Sequence variants of an antibody Fv designed against TusA

The target is the sulfurtransferase TusA, a small sulfur-carrier protein. The modelled site spans helical surface and neighbouring loops, with a minor contribution from strand residues. All structures and binding outcomes described here are computational predictions, and none comes from an assay.

Target sequence: MSVVKPVLTVDVRGEMCPMPVLKTRQAITQINIGDVIEVLATDPASKSDLESWARKTGNKIVAVEEAETQAGVYRFLIQRLR

Starting Fv: VH: QVQLQESGPGLVKPSETLSLTCTVSGFSISNSYIHWVRQAPGKGLEWLGVIGVNWPPIYNTPFTSRLTISVDTSKNQFSLKLSSVTAADTAVYYCARYGEIPGLHWGQGTLVTVSS VL: EIVLTQSPDFQSVTPKEKVTITCRASQSDIYGLHWYQQKPDQSPKLLIKHTDELLSGIPSRFSGSGSGTDFTLTINSLEAEDAATYYCQQTEDFPLTFGQGTKLEIK

The two are predicted to dock like this:
Amino acid sequence: MSVVKPVLTVDVRGEMCPMPVLKTRQAITQINIGDVIEVLATDPASKSDLESWARKTGNKIVAVEEAETQAGVYRFLIQRLR
Amino acid sequence: QVQLQESGPGLVKPSETLSLTCTVSGFSISNSYIHWVRQAPGKGLEWLGVIGVNWPPIYNTPFTSRLTISVDTSKNQFSLKLSSVTAADTAVYYCARYGEIPGLHWGQGTLVTVSS
Amino acid sequence: EIVLTQSPDFQSVTPKEKVTITCRASQSDIYGLHWYQQKPDQSPKLLIKHTDELLSGIPSRFSGSGSGTDFTLTINSLEAEDAATYYCQQTEDFPLTFGQGTKLEIK
């Protein structure tokens, strides 16, 4: 099952890059390896930034979801692997 | 269309306070972060700090005692105040927005000279 | 604080030559490393974000590479309009910092 419950939510809706990545980086140090965090963002630039950051740091984006009723809201599930 | 325009006095005397504004248009300031960066003549870029409307400012360490960054949402303005200036504070000052298009969108900059 | 050291400080180059500019970070594992171009009396312009991601509208002769502490901006066939000062910048941690700059001039 690829869907897991996040242990922490990082709410960066309404925030612009680089702030979503900076807050996500801070939050991911507070969870155990194997745990998943949820990140809520609205800035399209932060989506590209978060995906690049996760890939380059060796962490895994398990899911990226876009809510139809909240256009422009992205929900990331990111698993700490390192 | 996103626009940022810095304005300020051009000349400030040593020991006084340098005050700048960054007037913005073309985006919602309630979801925006504005960076301040300066560049001494012939020198490189120096990051001063960042602020958002509902987010406290973060300052570069050497400036924490002298620098104040603020926002006035009713005027679409971001402000910078740098107290106790010396000739070392002579620079072009920029405000910049990290926007929907990746990368900083910079204002044109305003030169501030600190001289007696 | 993350210090970025560029090399060279200055380079005089012939059109159509390949130009390489380096940026060395004072700590490893830098993922938010970006490159800016600044022409005289102009504001900086972002060329490359996250080491190697070229911005839309930037000519394909520009490229970036690197990992760990060592990063490179390459201009594969220099054009006259590329005469400018180039800066690397990190957004890995506060305070945000820039390299000291590399000035390119055309012979």

Binder residues are marked HC (heavy chain) or LC (light chain), and unmarked residues belong to the target. Numbering is sequential along each chain and follows no antibody scheme. Each candidate is made from, and compared with, the parent sequence, meaning the best design up to that point. The starting Fv cannot be placed on the target with confidence.

(1) HC S32Y in CDR-H1, combined with LC Y31V in CDR-L1, scores below the parent sequence. One loop gains an aromatic ring and the other loses one. Neither design has a reliable pose, so contacts cannot explain the difference.

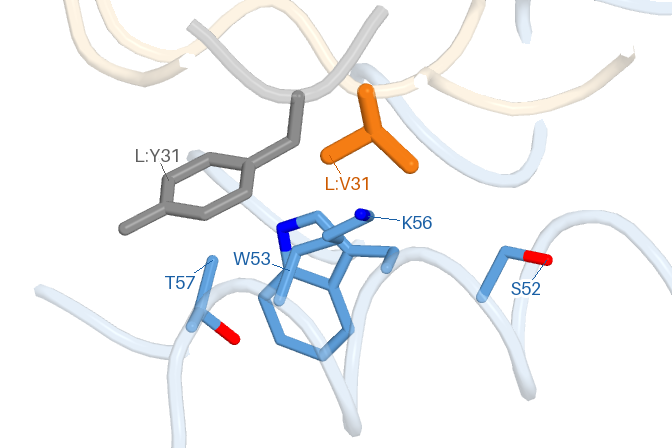
LC Y31V with target S52, W53, K56 and T57; in close-ups the old side chain is gray, the new one orange and target residues blue. Each close-up shows one of several predicted models, with close polar atoms joined by dashes; the description keeps to bonds found in a majority of the models.

(2) With HC G99D in CDR-H3, predicted affinity falls. Aspartate adds a charge and restricts the backbone more than glycine does, but the binding geometry remains too uncertain to implicate either effect.

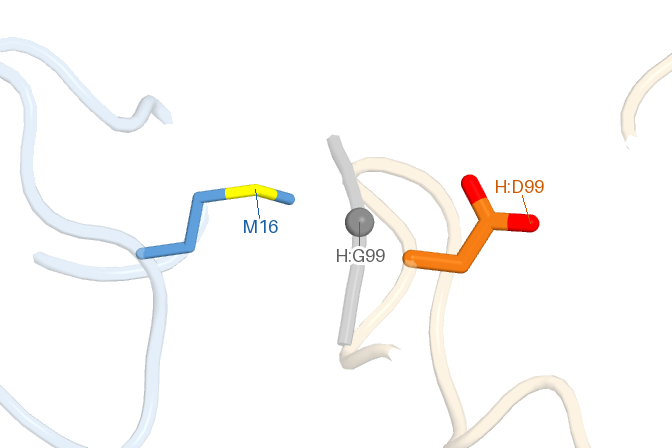
HC G99D with target M16.

(3) The pair HC N31M and LC Y31Q underperforms in silico. CDR-H1 gains a hydrophobic side chain, and CDR-L1 trades its ring for a flexible amide. Again there is no dependable interface to interpret.

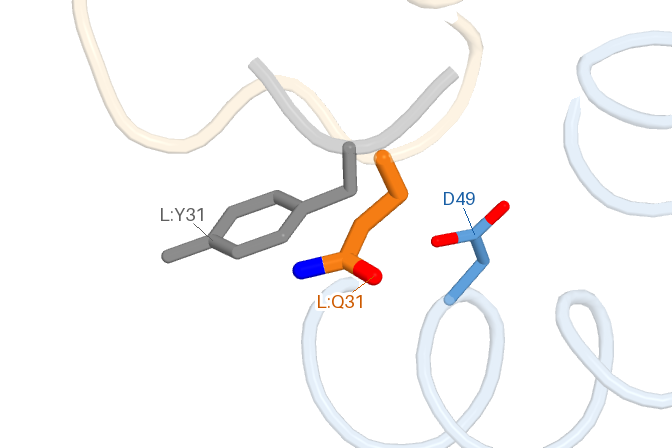
LC Y31Q with target D49, the old binder superposed on the new pose.

(4) LC D52R, a charge reversal in CDR-L2, lowers predicted affinity. This part of the loop may prefer an acid, although no trustworthy pose is available to support the inference. The starting Fv remains the parent sequence.

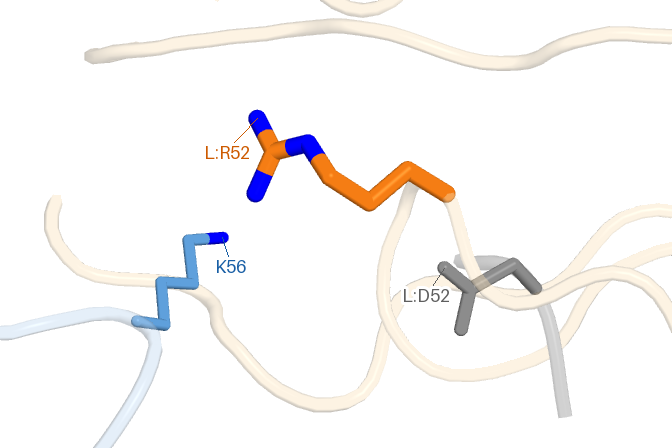
LC D52R with target K56.

(5) HC Y98R in CDR-H3 scores above the parent sequence. The complex is now modelled with confidence, and HC R98 forms a salt bridge with D49 on a target helix. Arginine offers a positive charge that tyrosine lacks, and pairing it with this acid plausibly anchors the Fv in one orientation. The mutation is carried forward.

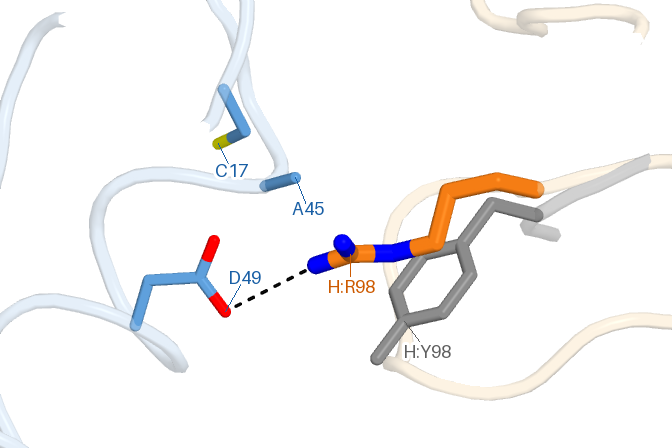
HC Y98R with target C17, A45 and D49, the old binder superposed on the new pose.

(6) When HC V50Y in CDR-H2 accompanies LC Y31M, predicted affinity drops. HC Y50 keeps the valine's contact with M16 and adds a hydrogen bond to the C17 backbone, while LC M31 lies against W53 as the tyrosine does. LC K49 gains a hydrogen bond to S48 and LC H50 meets D49, but in CDR-L3, LC D93 leaves L22 and LC F94 leaves M19. The lost packing may outweigh the gains, though neither mutation can be blamed alone.

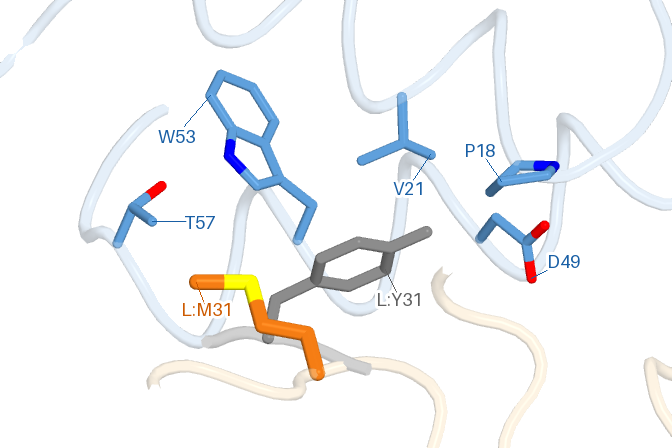
LC Y31M with target P18, V21, D49, W53 and T57.

(7) LC L96Y in CDR-L3 scores about level with the parent sequence and is not retained. The leucine's contact with P18 gives way to a hydrogen bond from tyrosine to the C17 backbone, and HC I58 reaches M16. Meanwhile, LC H50 loses its hydrogen bond to S52, and LC D93 and LC F94 part from L22 and M19. Gains and losses appear to cancel.

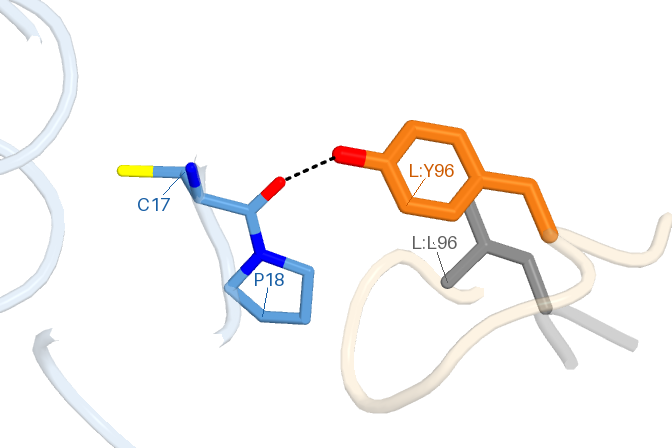
LC L96Y with target C17 and P18.

(8) LC L96F leaves predicted affinity essentially unchanged. Phenylalanine rests on P18 as leucine does. LC K49 gains a hydrogen bond to S48 and LC H50 settles against S48 and D49, but the LC H50, LC D93 and LC F94 contacts lost in candidate 7 are lost here too. The larger side chain seems to redistribute contacts without net benefit, and the parent sequence stands.

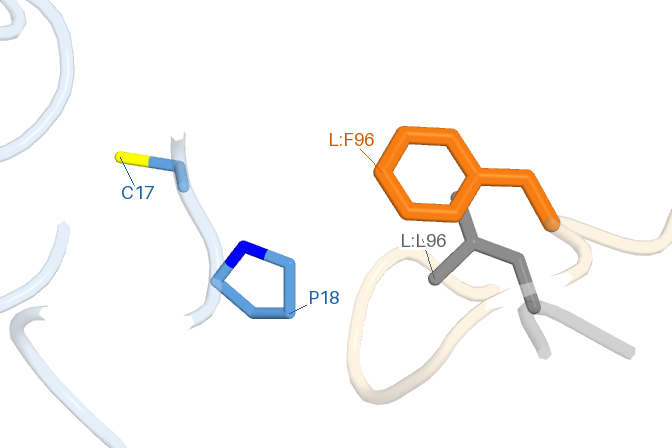
LC L96F with target C17 and P18.

(9) With LC T51D in CDR-L2, predicted affinity rises. Threonine only grazes K56, whereas aspartate lies against it and forms a salt bridge. The likely benefit is charge complementarity with this helical lysine, obtained with little change in size. LC D51 joins the parent sequence.

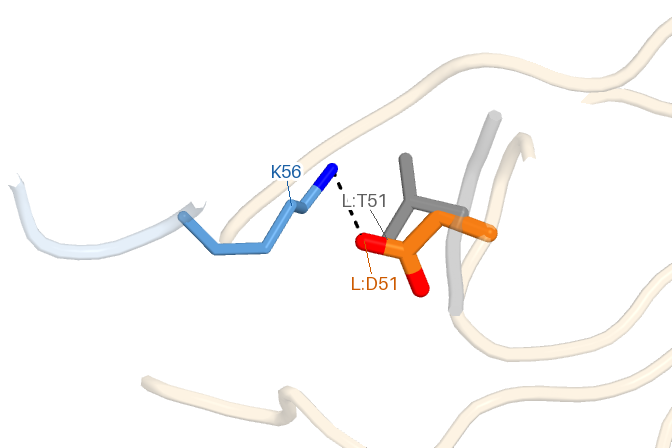
LC T51D with target K56.

(10) LC L96Y, now on the background containing LC D51, scores below the parent sequence. Tyrosine again exchanges P18 packing for a hydrogen bond to the C17 backbone. LC H50 gains contact with S48, but hydrogen bonds disappear between HC Y33 and D43, the LC D29 backbone and R25, and LC H50 and S52. Comparison with candidate 7 suggests that the mutation's effect depends on what shifts around it.

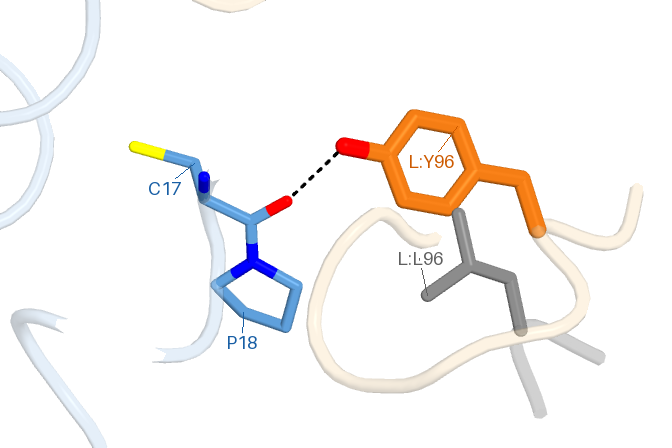
LC L96Y with target C17 and P18.

(11) LC D93F in CDR-L3 underperforms by a wide margin in silico. Aspartate sits against L22, but phenylalanine, despite being hydrophobic, does not take over that contact and only brushes R25. Although LC H50 gains S48, the LC D29 backbone bond to R25, the LC D52 salt bridge with K56 and LC F94 packing against M19 all go. The ring may fit poorly enough to disturb all three light-chain loops.

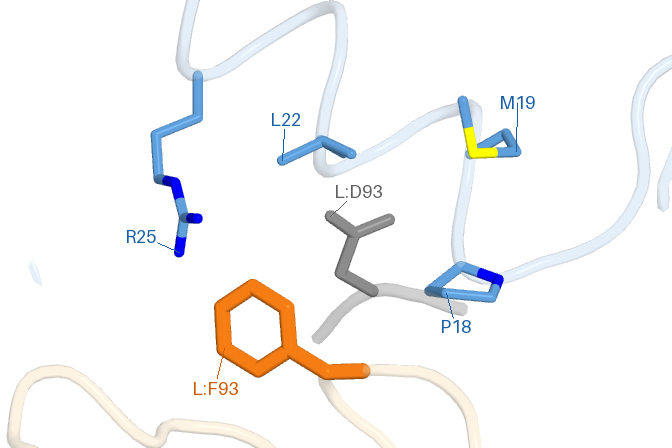
LC D93F with target P18, M19, L22 and R25.

(12) Combining HC W55T in CDR-H2 with LC H50N in CDR-L2 makes predicted affinity fall sharply. Tryptophan covers G14, E15 and M16, while threonine reaches only M16. Asparagine stays against S52 and gains a backbone hydrogen bond with K56, but lacks the histidine's D49 contact and hydrogen bond to S52. HC R98 switches its salt bridge from D49 to D43, HC Y33 loses its hydrogen bond to D43, and LC D52 no longer pairs with K56. New contact between HC N31 and P44 apparently cannot offset this rearrangement, for which either mutation or both may be responsible.

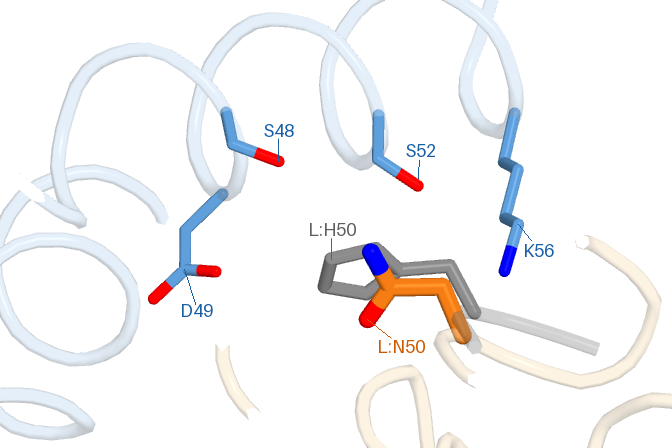
LC H50N with target S48, D49, S52 and K56.

(13) LC Y31V together with the framework mutation LC K49S outperforms the parent sequence in silico. Valine keeps the tyrosine's contacts with W53 and K56 but not those with R25 and T57. LC K49 only skims S48 and S52, and serine makes no persistent contact. S48 now forms hydrogen bonds with HC R98 and the HC E100 backbone, although LC D52 loses its bridge to K56. Smaller side chains may let CDR-H3 seat better on the helix. Both mutations are carried forward.

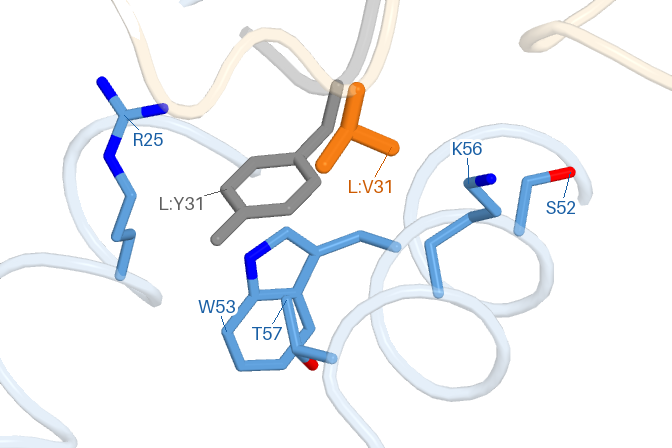
LC Y31V with target R25, S52, W53, K56 and T57.

(14) The reversion LC V31Y probably scores below the parent sequence. Tyrosine regains R25 and T57 alongside W53 and K56, while LC F94 loses M16. This tentatively suggests that valine contributes on this background, even though it touches less of the target. LC V31 stays.

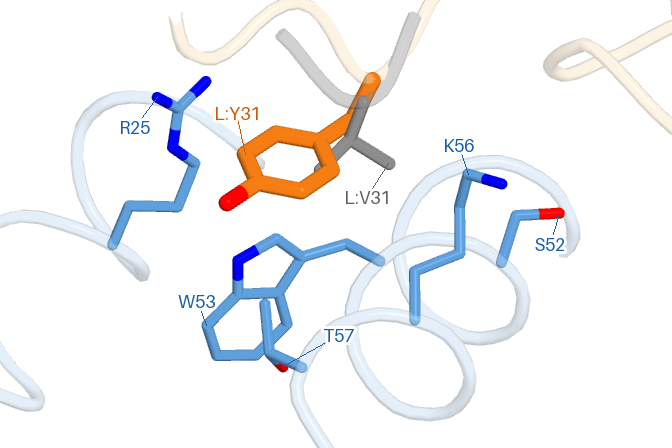
LC V31Y with target R25, S52, W53, K56 and T57.

(15) A candidate carrying HC W55R, LC V31Y, LC D52E and LC L96Y scores above the parent sequence. HC R55 replaces the tryptophan's packing across G14, E15 and M16 with a hydrogen bond to the G14 backbone. Where LC V31 touches W53 and K56, LC Y31 lies against V21, D49, S52 and W53 and makes a backbone hydrogen bond with S52, a different placement from that in candidate 14. The longer LC E52 preserves the aspartate's salt bridge with target R55 and adds packing against it. LC Y96 just reaches C17, whereas leucine has no stable contact in this parent sequence. LC H50 gains contact with S48 and a backbone hydrogen bond with target R55, while CDR-H3 gives up its hydrogen bonds to A45 and S48. The reseated LC Y31 and closer engagement of target R55 may explain the gain, but no mutation is isolated. All four are carried forward.

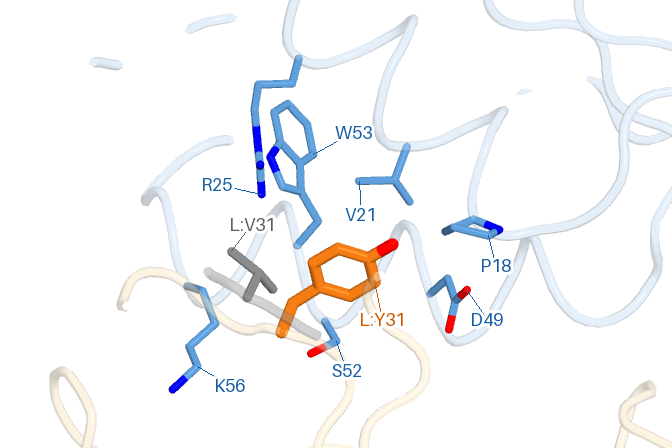
LC V31Y with target P18, V21, R25, D49, S52, W53 and K56.

(16) HC Y33F in CDR-H1 plus LC D29N in CDR-L1 makes no appreciable difference to predicted affinity. Phenylalanine keeps the tyrosine's packing with M16 and D43 and adds E15, while asparagine loses the aspartate's marginal contact with R25. The hydroxyl and the charge both seem dispensable here, and neither mutation is adopted.

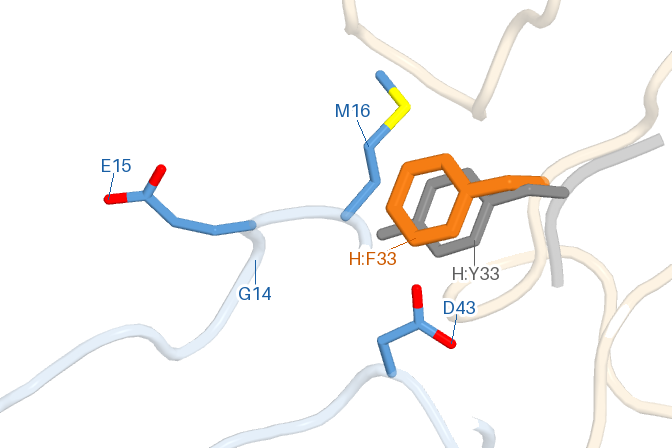
HC Y33F with target G14, E15, M16 and D43.

Candidate 15 is the best design overall and scores far above the starting Fv in silico. It carries HC W55R, HC Y98R, LC K49S, LC T51D, LC D52E and LC L96Y, with the original LC Y31 restored.

Final Fv: VH: QVQLQESGPGLVKPSETLSLTCTVSGFSISNSYIHWVRQAPGKGLEWLGVIGVNRPPIYNTPFTSRLTISVDTSKNQFSLKLSSVTAADTAVYYCARRGEIPGLHWGQGTLVTVSS VL: EIVLTQSPDFQSVTPKEKVTITCRASQSDIYGLHWYQQKPDQSPKLLISHDEELLSGIPSRFSGSGSGTDFTLTINSLEAEDAATYYCQQTEDFPYTFGQGTKLEIK

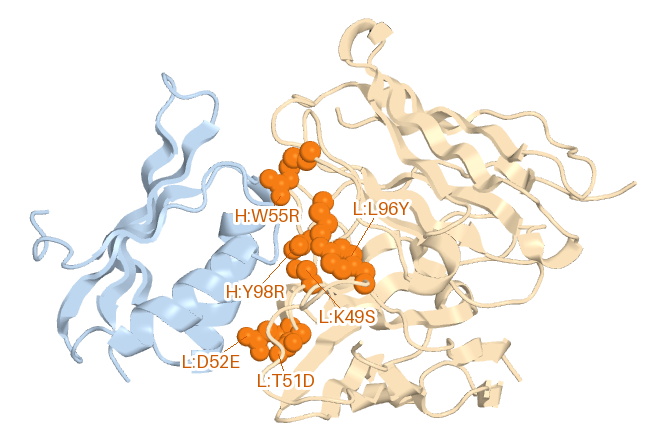
The final complex, with the target pale blue, the binder pale orange and side chains that differ from the start as orange spheres.

The predictions favor a binder that complements the charges on the target's helices. The clearest single-mutation evidence supports arginine at HC 98, facing D49, and aspartate at LC 51, facing K56. The final model extends this pattern, with LC E52 and LC E53 pairing with target R55, and LC E92 with R25. LC H50 adds hydrogen bonding to D49, while HC N31, HC E100 and HC P102 rest on T42, P44 and S48, respectively.

The target loop around M16 and P18 is met by hydrophobic or aromatic side chains at HC 33, HC 50 and LC 94. LC 31 calls for a side chain that lies against W53, with valine or tyrosine preferred according to the surrounding sequence. Serine at LC 49, arginine at HC 55 and tyrosine at LC 96 are supported only in combination with other mutations.

The predictions most strongly disfavor phenylalanine at LC 93 and the joint change to threonine at HC 55 and asparagine at LC 50. On the starting background, they also disfavor arginine at LC 52 and aspartate at HC 99. A new hydrogen bond to the C17 backbone brings no predicted gain when contacts elsewhere are lost along with it.